# Side-chain substitutions in a minibinder against a Prolixibacteraceae deacetylase

The site poses a mixed chemical problem: leucines and aromatic rings lie among arginines, lysines and loop backbone, so a binder must cover nonpolar surface without stranding polar groups. The target is a peptidoglycan/xylan/chitin deacetylase (PgdA/CDA1 family) from Prolixibacteraceae, possibly a single domain of it. All structures and effects on binding are computed, not measured.

Target sequence: MHLVHPRIRLPWLLTRLFPGAVFRVKTSQKEVFLTFDDGPVPEVTPWVLELLKREKLKACFFCVGENVQRNPELFQRVQDEGHLVGNHTFNHMQGLKNDDPVYYANVEKAAGYIPGKLFRPPHGLLRIRQFNKLKADYRFIMWDIISCDFDKRLSPQQVGKNVLRNARPGSVIIFHDSIKAEKNMKQALPLVIKGLQEKGFKFGDPHALLGITKA

Starting binder, 68 residues: DEEDDKKDFKDLDLDFDDPDDELRVARIALRRAARLARAGAGPGDYGDLPVQPINSPAFQAALAEFEQ

Each candidate is built from the best design so far, its parent, and compared with it. Substitutions are always in the binder.

## F to W at position 9, F to L at 16, I to L at 54

Predicted binding rises with these three loop substitutions. W9 keeps the packing on target L96. The smaller L16 retains target Q94, H123 and L125 but releases L96 and K97, while binder V25 picks up L96. L54 leaves target F18. These contacts do not clearly explain the gain. The candidate becomes the parent.

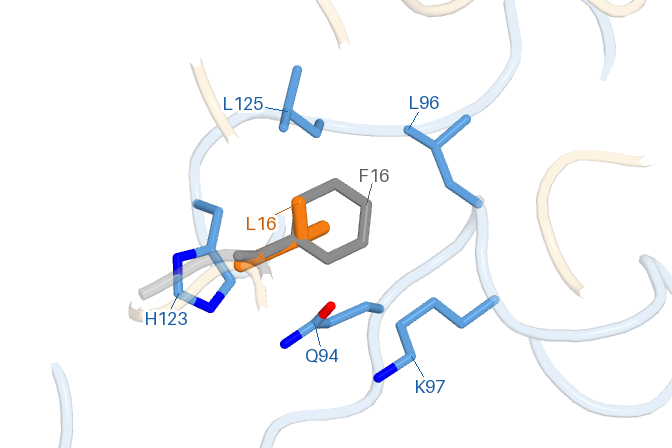
F to L at position 16 beside target Q94, L96, K97, H123 and L125, with the old side chain gray, the new one orange and target residues blue. Each close-up shows one of several predicted models, with close polar atoms joined by dashes; some don't hold up in repeat predictions, and the text doesn't count them.

## Y to F at position 46, G to D at 47, P to L at 50

This candidate is a weaker predicted binder than the parent, which stays. In helix 3, F46 gains target L17, while D47 keeps the backbone hydrogen bond to target R129 but loses the one to I128. Loop residue L50 adds target R127 to its L96 contact. The binder also shifts, obscuring the cause.

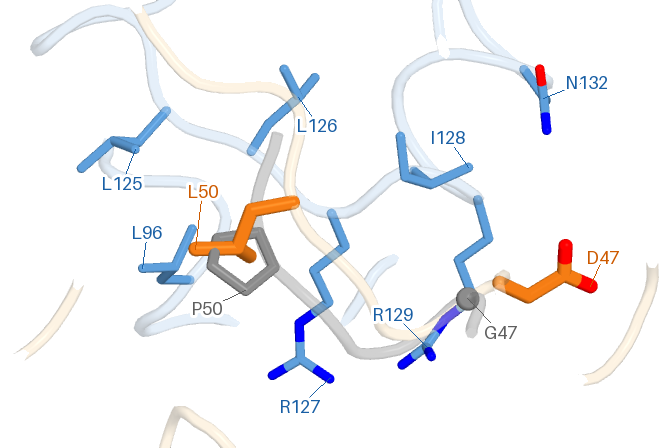
The substitutions at 50 and 47 near target L96, R127, I128 and R129.

## W to F at position 9, L to I at 54, E to Q at 67

The modelled hold on the target is looser, and the parent stays. F9 covers target L96 as W9 does, and positions 54 and 67 only graze the target before and after. The contacts offer little explanation, although the two reversions suggest some value in W9 or L54.

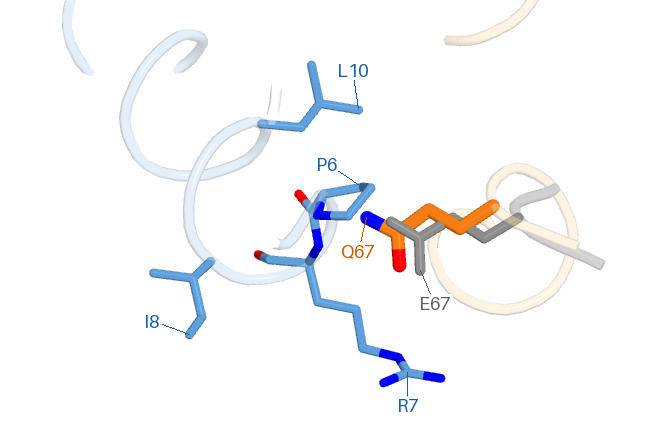
E to Q at position 67 near target R7 and L10.

## L to I at position 49, P to V at 50, F to H at 66

Together these substitutions greatly hurt predicted binding and are discarded. In the loop, I49 keeps its backbone bond to target I128 and adds packing there, and V50 adds target L125. In helix 4, H66 gives up packing on target I8 and only skims L10. A polar ring may suit that nonpolar patch poorly, but the whole binder also moves.

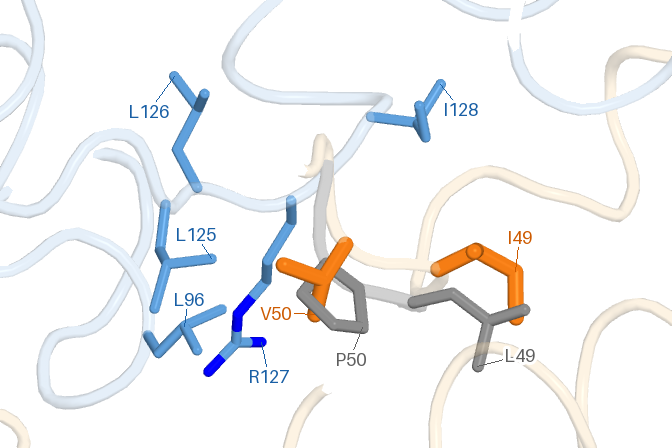
The substitutions at 50 and 49 near target L96, L125 and I128.

## A to R at position 37, P to L at 50

With this pair, the binder is expected to rank above the parent, and replaces it. In helix 2, R37 reaches target L13, where alanine makes no lasting contact. L50 spans target L96 and R127, and the binder resettles with V51 against target M142. Longer side chains plausibly cover more surface, though L50 also appears in an earlier, weaker candidate.

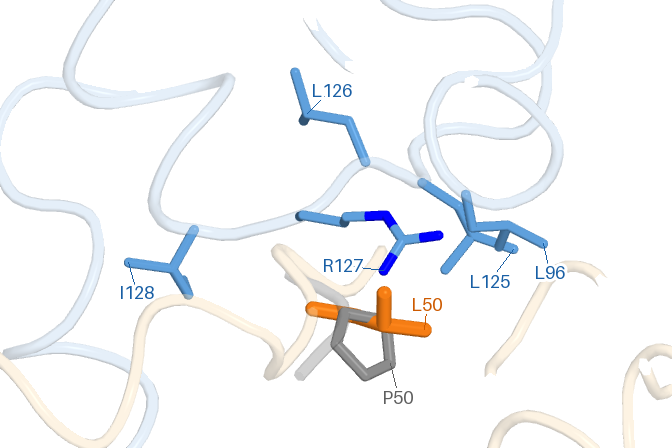
P to L at position 50 near target L96 and R127.

## P to E at position 43, Y to F at 46, G to D at 47

Computed binding drops sharply with these helix 3 substitutions, so the parent stands. Position 43 stays off the target, and F46 keeps target L17 but loses L13. D47 forfeits the backbone bonds to target I128 and R129, and binder D48 loses its salt bridges to R127 and R129. Losing this polar network probably accounts for much of the decline.

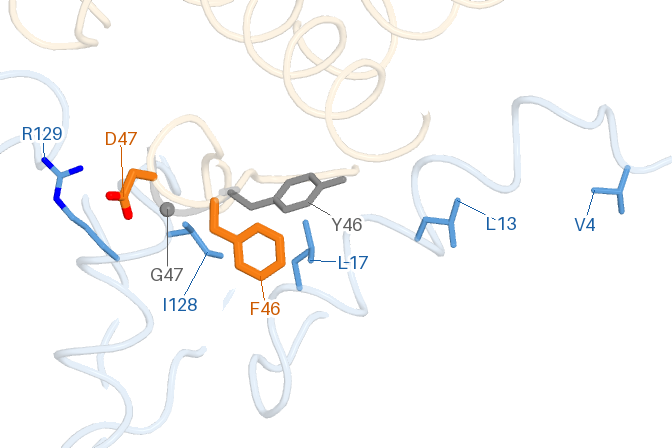
The substitutions at 46 and 47 near target L13, L17, I128 and R129.

## Q to N at position 52, F to Q at 59

This candidate is a far weaker predicted binder, with no reliable placement on the target, and is dropped. In the parent, loop residue Q52 lightly brushes target F18, F23 and L125, among others, while F59 in helix 4 rests on target L14. Glutamine may be a poor replacement for that hydrophobic contact, but neither substitution is isolated.

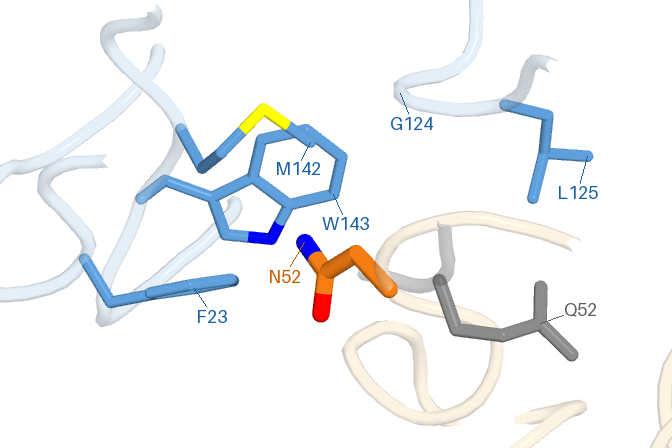
Q to N at position 52 near target F23, L125 and M142.

## P to E at position 43, Y to F at 46, F to H at 66

The predicted hold is much looser than that of the parent, which is retained. E43 again finds no partner. F46 only grazes target L17 and I128, whereas Y46 packs on L13 and L17, and H66 abandons target L10. Both aromatic contacts with the target's leucines fade, a likely contributor.

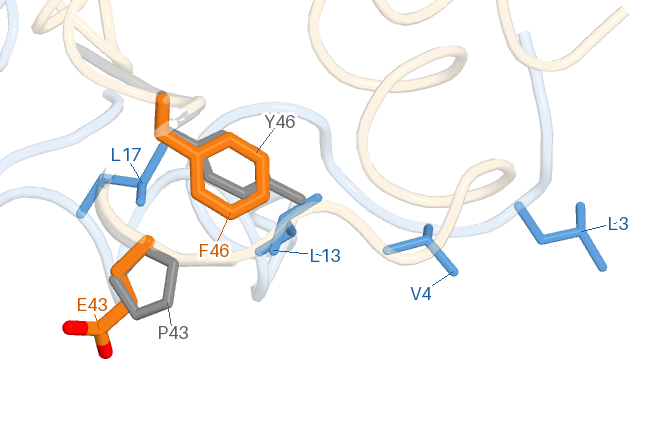
The substitutions at 46 and 43 near target V4, L13 and L17.

## A to T at position 39, P to E at 53, F to Y at 66

These substitutions severely hurt modelled binding, leaving the binding mode uncertain, and are not kept. In the parent, A39 in helix 2 makes no stable contact, loop residue P53 lies on target G124, L125 and W143, and F66 meets target L10. A charge and a hydroxyl may be costly on these largely nonpolar surfaces.

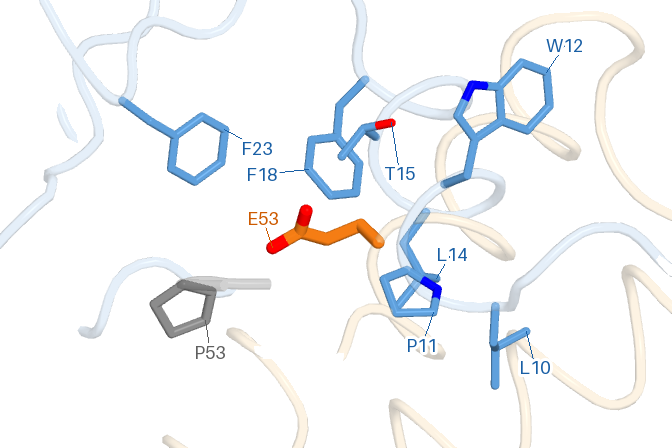
P to E at position 53, overlaid on the parent's pose, with target L14, F18 and F23.

## K to Y at position 10, E to I at 67

With this pair, the binder likely ranks far below the parent, which remains, and no dependable complex emerges. The parent's loop residue K10 packs on target K97 and N98 and forms a salt bridge with D99, while E67 has no steady partner. Tyrosine cannot supply that positive charge, which may explain the loss.

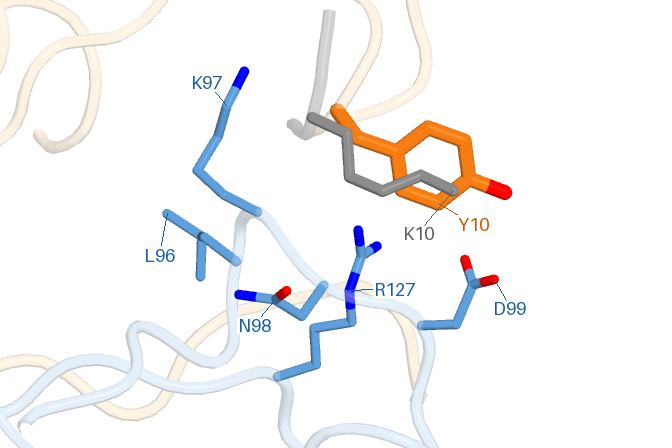
K to Y at position 10 near target K97, N98 and D99.

## L to F at position 16, V to F at 51, Q to L at 52

Predicted binding falls steeply with these loop substitutions, and none is kept. F16 adds target K97. F51 preserves valine's contacts and backbone bond and adds target A21 and F23, while L52, like Q52, touches only lightly. However, binder V25, L50 and L54 lose target L125, R127 and F18, respectively. The added bulk may displace neighbouring contacts.

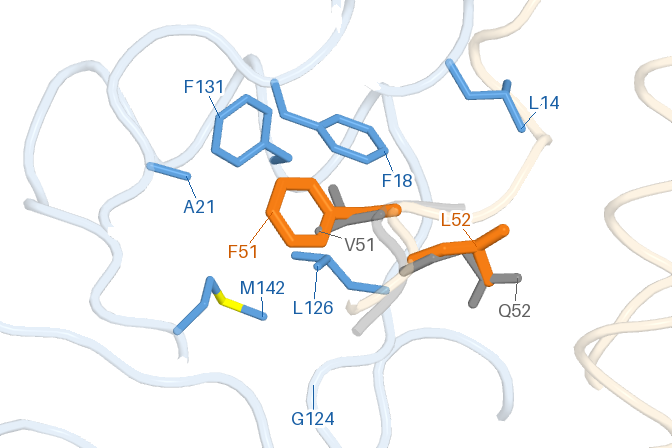
The substitutions at 51 and 52 near target F18, L126, F131 and M142.

## K to E at position 10, L to M at 14, P to V at 53

This candidate is a much weaker binder in the prediction, has no trustworthy pose, and is set aside. E10 reverses the charge that pairs with target D99, so repulsion is plausible. The other substitutions replace loop residue L14, whose backbone bonds to target K97, and the rigid proline against target W143, so either could contribute.

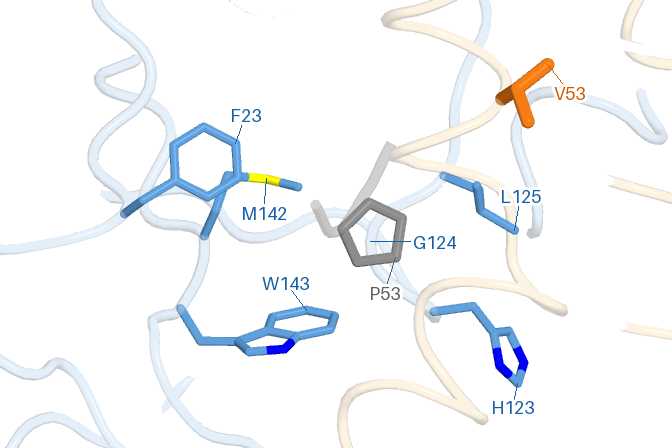
P to V at position 53, overlaid on the parent's pose, with target G124, L125 and W143.

## L to W at position 30, P to L at 43, G to M at 47

The computed hold is far looser, with no well-defined docking, so the parent continues. In the parent, L30 in helix 2 packs on target L10, P43 is uninvolved, and G47 bonds to the backbone of target I128 and R129. Tryptophan or methionine may crowd these close approaches.

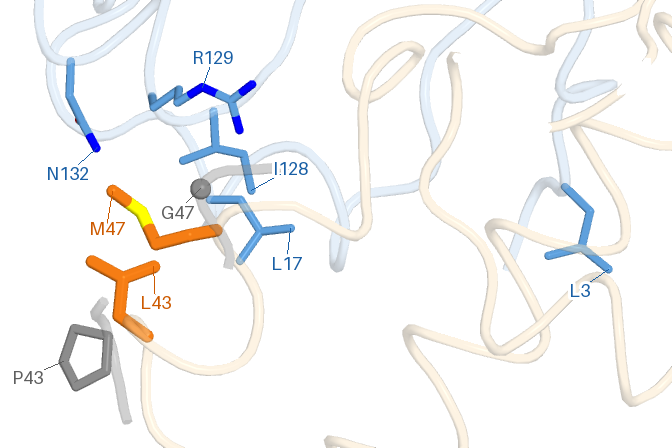
The substitutions at 47 and 43 near target L17, I128 and R129.

## A to Q at position 29, Y to F at 46, G to D at 47

This combination helps predicted binding and becomes the parent. F46 adds target V4 to L13 and L17. D47 keeps both backbone bonds and packs on target R129, whose charge should suit it. Q29 in helix 2 newly grazes target L14. The same F46 and D47 fare far worse on the same parent when joined by E43 instead of Q29, so their value evidently depends on context.

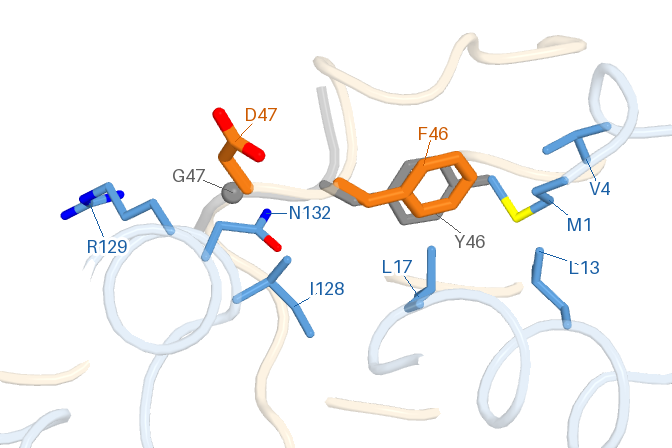
The substitutions at 46 and 47 near target V4, L13, L17 and R129.

## R to I at position 37, F to L at 66

With these substitutions, the binder likely ranks alongside the parent, which is kept. R37 now packs on target V4, P6, I8 and L10 and bonds to the I8 backbone, and F66 packs on L10. Both replacements merely brush L10. New contacts, including binder L54 with target F23 and P57 with target C148, may compensate.

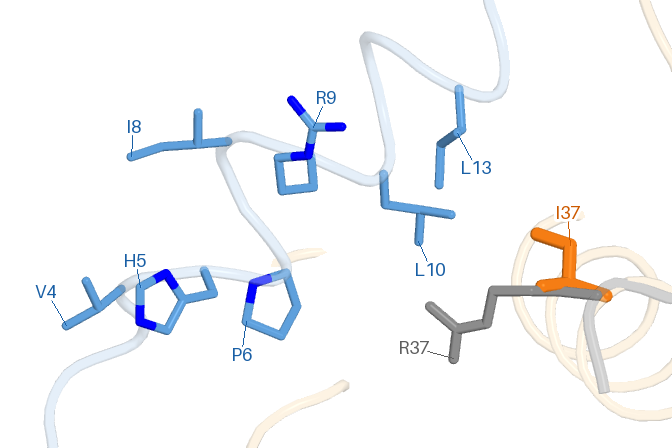
R to I at position 37 near target V4, P6, I8 and L10.

## Final design and preferences of the site

The best design carries W9, L16, Q29, R37, F46, D47, L50 and L54. It ranks far above the start in predicted binding, with a confidently modelled interface.

Final sequence: DEEDDKKDWKDLDLDLDDPDDELRVARIQLRRAARLRRAGAGPGDFDDLLVQPLNSPAFQAALAEFEQ

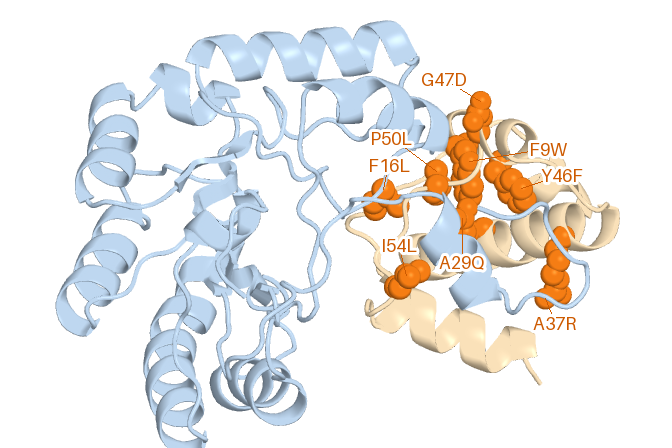
The final complex, with the target pale blue, the binder pale orange and side chains that differ from the start as orange spheres.

The predictions favor nonpolar binder side chains over two target regions. W9, L16, L50, V51 and P53 cover the surface around target L96, L125, L126 and W143. L30, F46, L54, F59 and F66 cover target L10, L13, L14 and L17. The favored polar contacts are a positive charge at binder position 10 for target D99, acids at 8 and 48 for target R127 and R129, and backbone bonds from 47, 49 and 51 to target L126, I128 and R129. R37 and F66 appear replaceable together by aliphatic residues.

Because substitutions always come in groups, the cautions are inferences. The predictions disfavor candidates that remove the charge at binder position 10, replace P43 or P53, add large hydrophobic side chains at 30, 47 or 51, or place polar groups at 59 or 66.